The surface we are looking at belongs to the sensory transduction protein regX3. It consists of the exposed face of a helix, where hydrophobic side chains sit among charged ones, together with the loops and short strands beside it. Our binder, a miniprotein of 63 residues, covers this patch with its three helices.

Here is the target: MKELLSRVNALIRRAYGQTEDKQLSFGGIVINTATRTVTRNGEKVMLAQREFDLLVYLCRNRNTAIPKEKLLSEVWGAFSEVEPSTLTVHIRWLREKLEDDPASPKYIKTVWRLGYMLEVDE

And here is the starting binder: SPYVELLRFLYENFPDSPKFKEFLRKFAEFDDRVYGNRGGYSSAEKDAEFRALVEEAAKDLLQ

Nothing is measured in a lab here: the structures and the effect of every mutation are computed predictions.

Let's get our bearings. The binder's first helix lays V4, L7, R8 and Y11 along the target helix. Its second helix supplies L24, F27, D31, D32 and Y35, reaching from that same helix across to the strands and loops. Its third helix meets the target loop around D101 and A103. We compare each mutant with the parent, meaning the best design so far.

## Mutant 1: L24Y and G36W

Relative to the parent, L24Y with G36W makes the predicted interaction with the target much weaker. Both positions are on the binder's second helix. In the parent, L24 rests against the target's E83 and S85, while G36 just grazes its T110 and W112. The mutant cannot be placed on the target with confidence, so we have no new contacts to read. Perhaps one of the large rings lacks room, but we cannot say which.

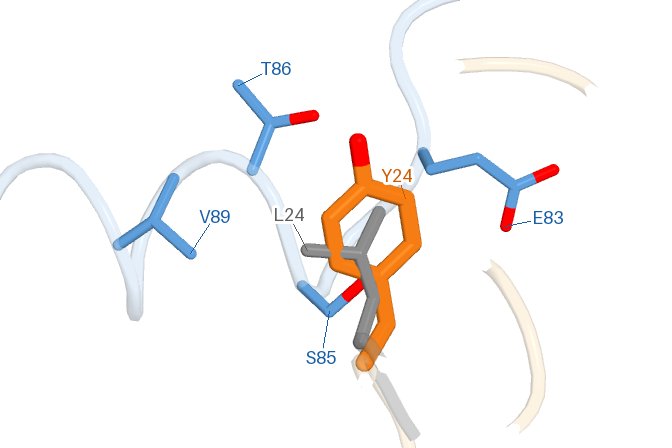
Position 24 of the binder in L24Y, with the old side chain in gray, the new one in orange, and the target's E83, S85, T86 and V89 in blue. The close-ups each come from a single predicted structure, whose polar contacts are dashed; the text goes by what most predictions agree on, which may be fewer bonds.

## Mutant 2: Y35S and N37M

Next come Y35S and N37M, and predicted affinity falls sharply. The binder's Y35, on the second helix, lies against A103 and P105 in a target loop. Serine gives up that packing and only brushes the target's R95 and T110. In the binder's adjoining loop, N37 has a faint contact with target W112, and methionine finds no lasting partner. A new salt bridge from binder D47 to target R92 does not compensate. The missing ring is the natural suspect, although the two mutations arrive together.

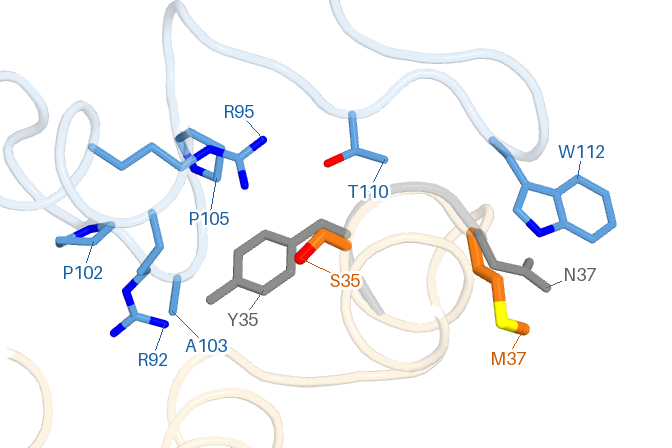
Y35S and N37M, with target residues including R95, A103, P105, T110 and W112.

## Mutant 3: D31S and G36N

The short version for D31S with G36N: likely much worse binding. Look at what the binder's D31 does in the parent. It forms a salt bridge with target R95, hydrogen bonds to target T110 and Y116, and sits against T88 and Y116. Serine is shorter and uncharged, so it probably cannot sustain that network. However, asparagine also adds a side chain near target W112, and with no reliable model of this complex, we cannot divide the blame.

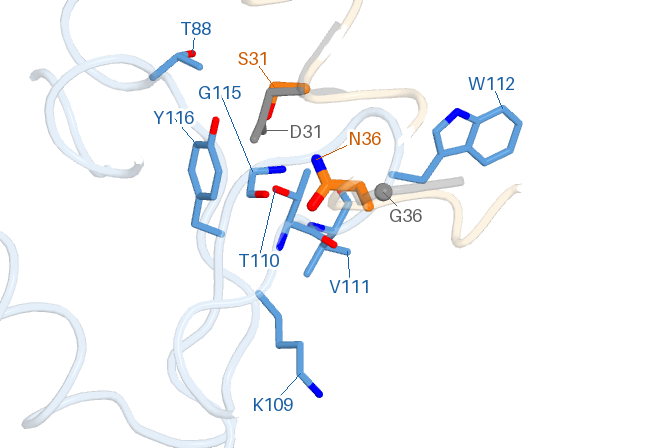
D31S and G36N laid onto the parent's pose, near target T88, T110, W112 and Y116.

## Mutant 4: L24A and F27L

Compared with the parent, L24A with F27L greatly weakens the modelled interaction. Both mutations shrink hydrophobic side chains on the second helix. The binder's F27 spans target T88, V89 and R92, whereas leucine reaches only T88. Alanine at 24 loses target E83 and hardly reaches S85. Elsewhere, binder Y11 shifts from target T86 to V89, binder A28 meets T88, and binder Y35 hydrogen bonds to R92. These adjustments apparently cannot replace the lost coverage of the target helix.

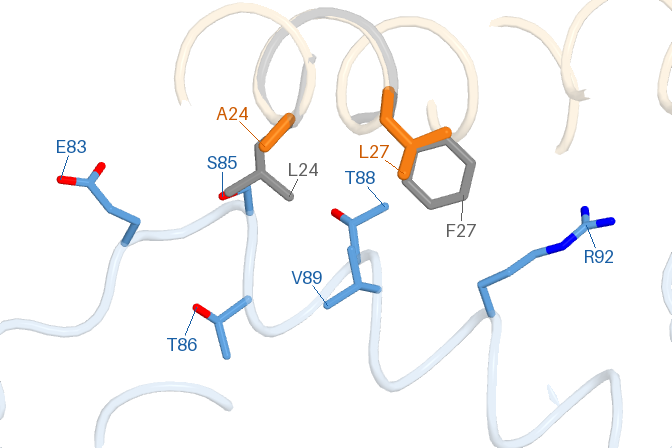
L24A and F27L facing target E83, S85, T86, T88, V89 and R92.

## Mutant 5: R8E and F27L

Now take R8E with F27L: computed affinity is far lower. On the first helix, R8 forms a salt bridge with target E51 and leans on W93. Glutamate keeps the W93 contact but loses the bridge, even as it removes a positive charge from beside target K97. Leucine at 27 again holds only target T88. Hydrogen bonds appear from the binder's S1 backbone to target E96 and from its Y35 to R92. Both mutants containing F27L do badly, which casts suspicion on it and leaves the cost of R8E unknown.

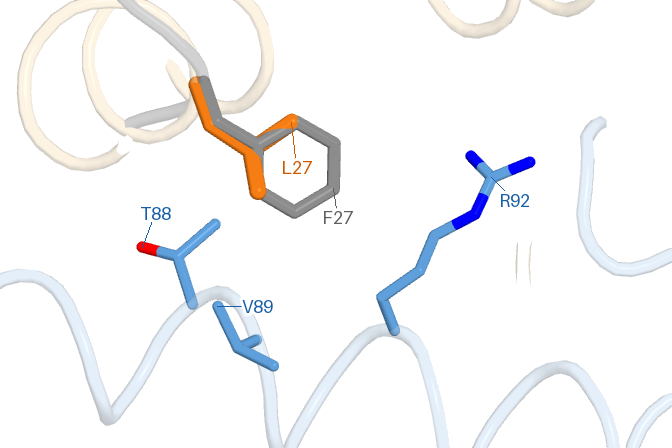
F27L beside target T88, V89 and R92.

## Mutant 6: F30W

In short, F30W likely gives better binding. On the second helix, F30 has no consistent contact with the target, and the larger tryptophan only just reaches target R92. The other changes are nearby: binder A28 settles against target T88, and binder Y35 hydrogen bonds to the backbone of P102. The benefit may therefore be indirect, with tryptophan adjusting how the helix sits. We carry F30W forward, and this mutant becomes the parent.

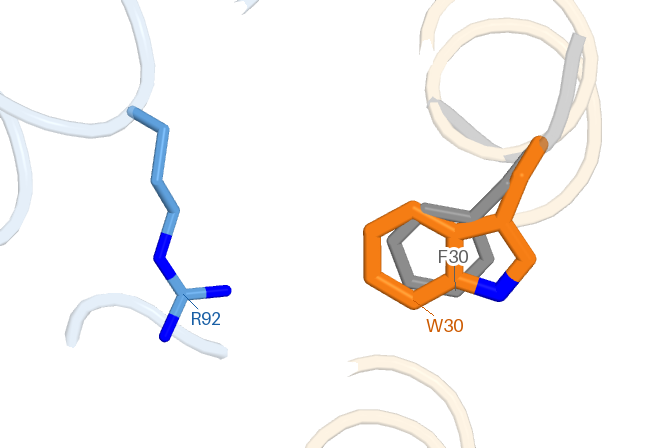
F30W beside target R92.

## Mutant 7: S1Y and D32L

Relative to this new parent, S1Y with D32L makes the predicted interaction much weaker. S1, at the binder's tip, is only lightly in touch with target E96. D32, on the second helix, lies against target W112 and hydrogen bonds to the backbone of R113. A leucine side chain cannot make that bond, which is a plausible cause. But the mutant's placement is uncertain, and the tyrosine may contribute.

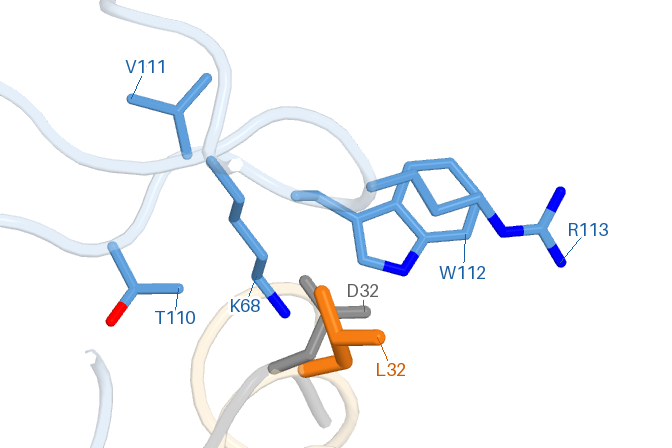
D32L laid onto the parent's pose, with target K68, T110, V111, W112 and R113.

## Mutant 8: L7I and K46M

We turn to L7I and K46M, and expected affinity drops steeply. On the first helix, isoleucine meets target V89, just as leucine does. On the third, K46 rests on target A103 and hydrogen bonds to its backbone, while methionine, lacking the amino group, merely skims it. Binder S43 also loses its bond to target D101, and binder Y35 comes off R95, though binder V4 gains contact with R92. This suggests a loosened hold on the target loop, without clearing L7I.

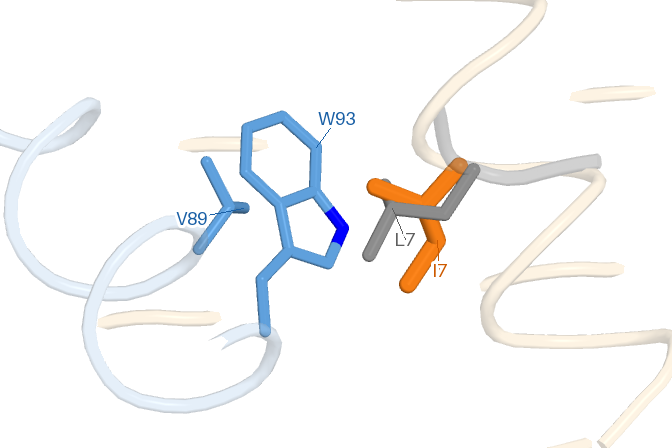
L7I beside target V89 and W93.

## Mutant 9: D60A

The short version for D60A: likely no change in binding. This position lies near the end of the third helix, where neither aspartate nor alanine keeps any contact with the target. Its charge seems to matter little to the interface, and the parent keeps D60.

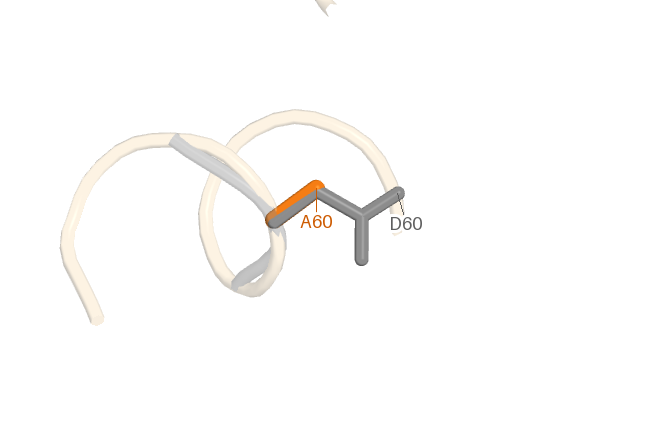
D60A, with no target residue close enough to be drawn.

## Mutant 10: W30Y and G36F

Against the parent, W30Y with G36F makes the computed interaction far weaker. Tyrosine at 30 grazes target R92 much as tryptophan does. Phenylalanine at 36 presses against target W112, which glycine scarcely reaches. Meanwhile, binder A28 loses target T88. A new aromatic contact can look attractive, but here either mutation may be unseating the second helix.

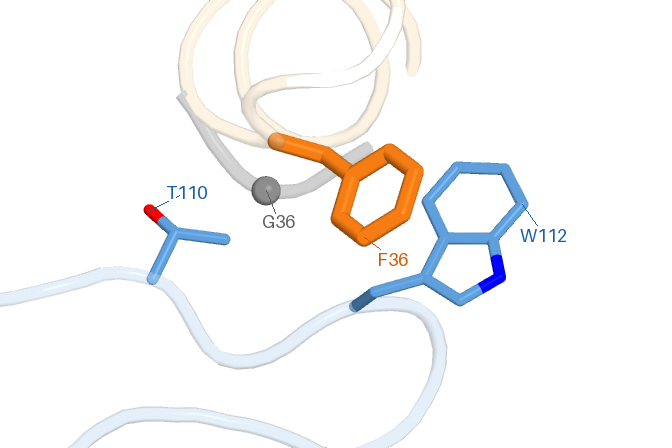
G36F beside target T110 and W112.

## Mutant 11: A28Y

Next is A28Y alone, and predicted affinity worsens greatly. The small alanine on the second helix fits against target T88. Tyrosine instead reaches target K68 and S85, hydrogen bonding to K68, and binder D47 ends up near the like charge of target D101. The new contacts do not themselves explain the loss. A reasonable inference is that the helix needs a small residue here to sit close.

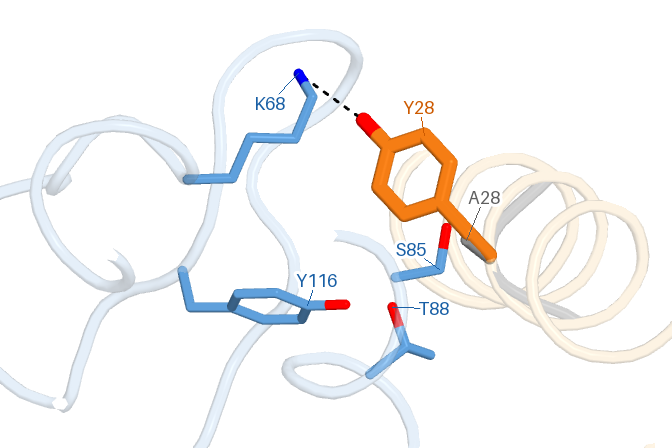
A28Y among target K68, S85, T88 and Y116.

## Mutant 12: S43Y

In brief, S43Y likely means much worse binding. On the third helix, S43 hydrogen bonds to target D101. Tyrosine trades that bond for packing against target D101 and A103, and farther away, binder A28 parts from T88. That distant loss suggests that the bulky ring shifts the binder on its site.

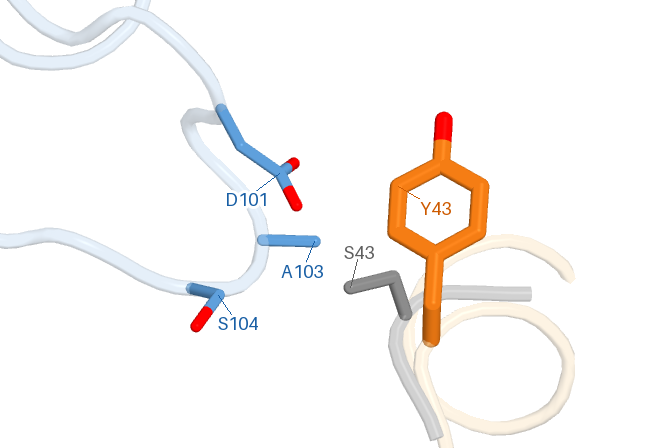
S43Y beside target D101, A103 and S104.

## Mutant 13: K21N and D32W

Relative to the parent, K21N with D32W leaves the modelled interaction much weaker. Both second-helix positions actually gain contact. Asparagine at 21 rests on target E83, which lysine only brushes, and tryptophan at 32 spreads over target K68, W112, R113 and L114. Binder Y11 also gains a hydrogen bond to T86, while binder D47 approaches D101. What disappears is the bond from binder D32 to the target's R113 backbone. As with D32L, that bond may be worth more than hydrophobic bulk, though neither mutation is tested alone.

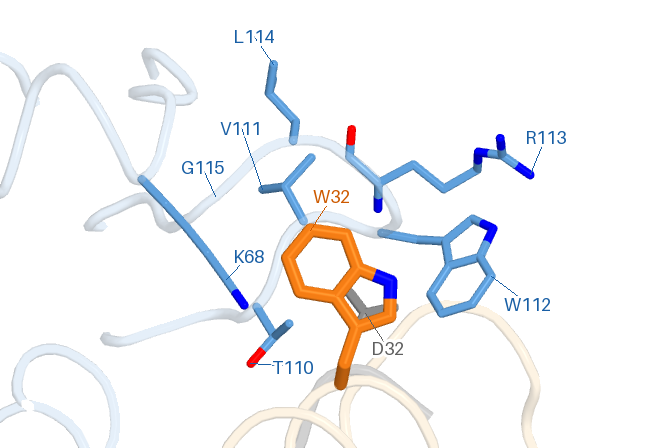
D32W with target residues including K68, W112, R113 and L114.

## Mutant 14: V4A

Now V4A, and predicted affinity holds about steady. On the first helix, alanine keeps valine's contact with target E96 and adds a hydrogen bond from its backbone to target W93. Binder L7 picks up W93 and binder Y35 bonds to R92, while binder D47 moves near the negative D101. The position seems to tolerate a smaller side chain, but with no clear gain, V4 stays.

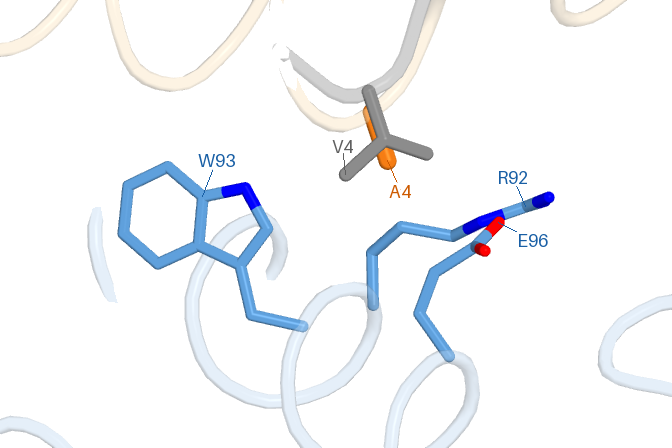
V4A beside target R92, W93 and E96.

## Mutant 15: E22A and S43P

The short version for E22A with S43P: likely better binding. Position 22, on the second helix, has no lasting target contact before or after. Proline at 43 gives up the hydrogen bond to target D101 and sits lightly by D101, A103 and S104. Binder Y11 gains a hydrogen bond to target T86, and binder D47 comes close to D101.

These contacts do not readily explain the gain. Proline may steady the start of the third helix, or alanine may favor the second, and we cannot separate the two. Both mutations go forward into the parent.

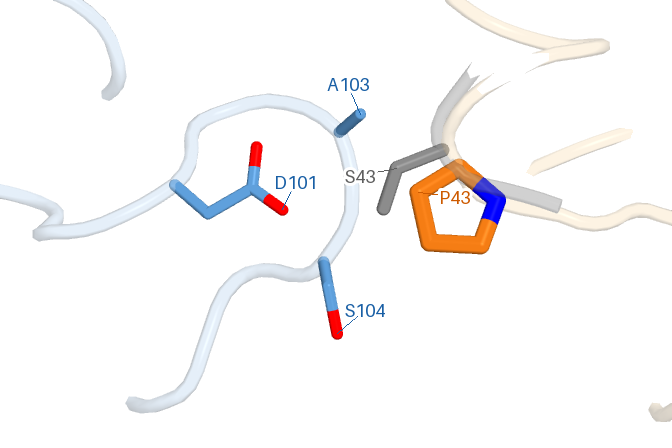
S43P beside target D101, A103 and S104.

## Mutant 16: D31Y

Compared with that parent, D31Y makes the predicted interaction far weaker. The binder's aspartate pairs with target R95, hydrogen bonds to T110 and Y116, and rests against T88. With tyrosine, no dependable bound arrangement emerges. This time the mutation stands alone, so we can assign the effect to position 31. Together with the serine mutant, it suggests that this site needs a compact negative charge, for which a hydroxyl is a poor substitute.

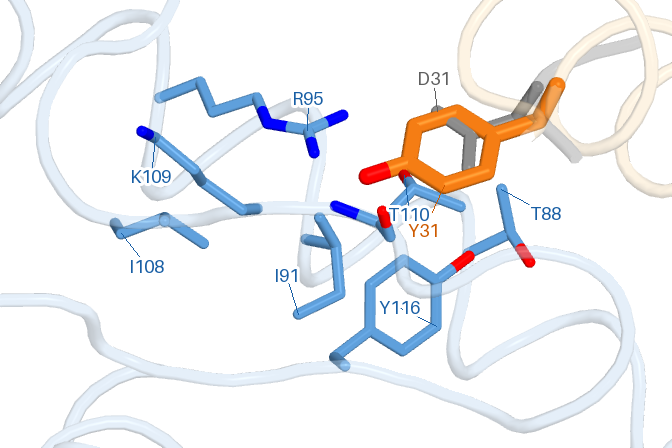
D31Y laid onto the parent's pose, with target residues including T88, R95, T110 and Y116.

## What this surface asks of a binder

The best design overall carries E22A, F30W and S43P. Its interface is modelled with confidence, and it is predicted to bind better than the starting design.

Here is its sequence: SPYVELLRFLYENFPDSPKFKAFLRKFAEWDDRVYGNRGGYSPAEKDAEFRALVEEAAKDLLQ

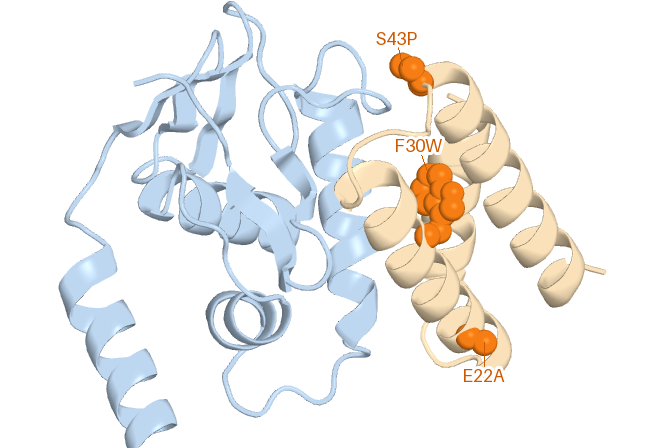
The whole final complex, with the target in pale blue, the binder in pale orange, and the side chains from E22A, F30W and S43P as orange spheres.

So what do the predictions favor? Above all, they favor a second helix that keeps its fit, with aspartate at 31 facing target R95, T110 and Y116, and a small residue at 28 against target T88. Tryptophan is preferred to phenylalanine at 30, on the edge of the interface.

Paired mutations give more tentative support to the binder's L24 and F27 as hydrophobic cover for the target helix, and to its Y35 ring against target A103 and P105. They also point to keeping binder D32 and K46, whose polar ends bond to the target backbone. On the first helix, the best design retains L7 on target V89, R8 paired with E51, and Y11 against W93, although their separate contributions are untested.

Binder positions 4 and 60 tolerate alanine, and proline at 43 is favored in company with alanine at 22. The predictions discourage trimming the central hydrophobic side chains, and they discourage large rings at 28, 31 and 43, and possibly at 32 and 36. On this surface, a bigger side chain often touches more of the target while the design as a whole is predicted to bind less well.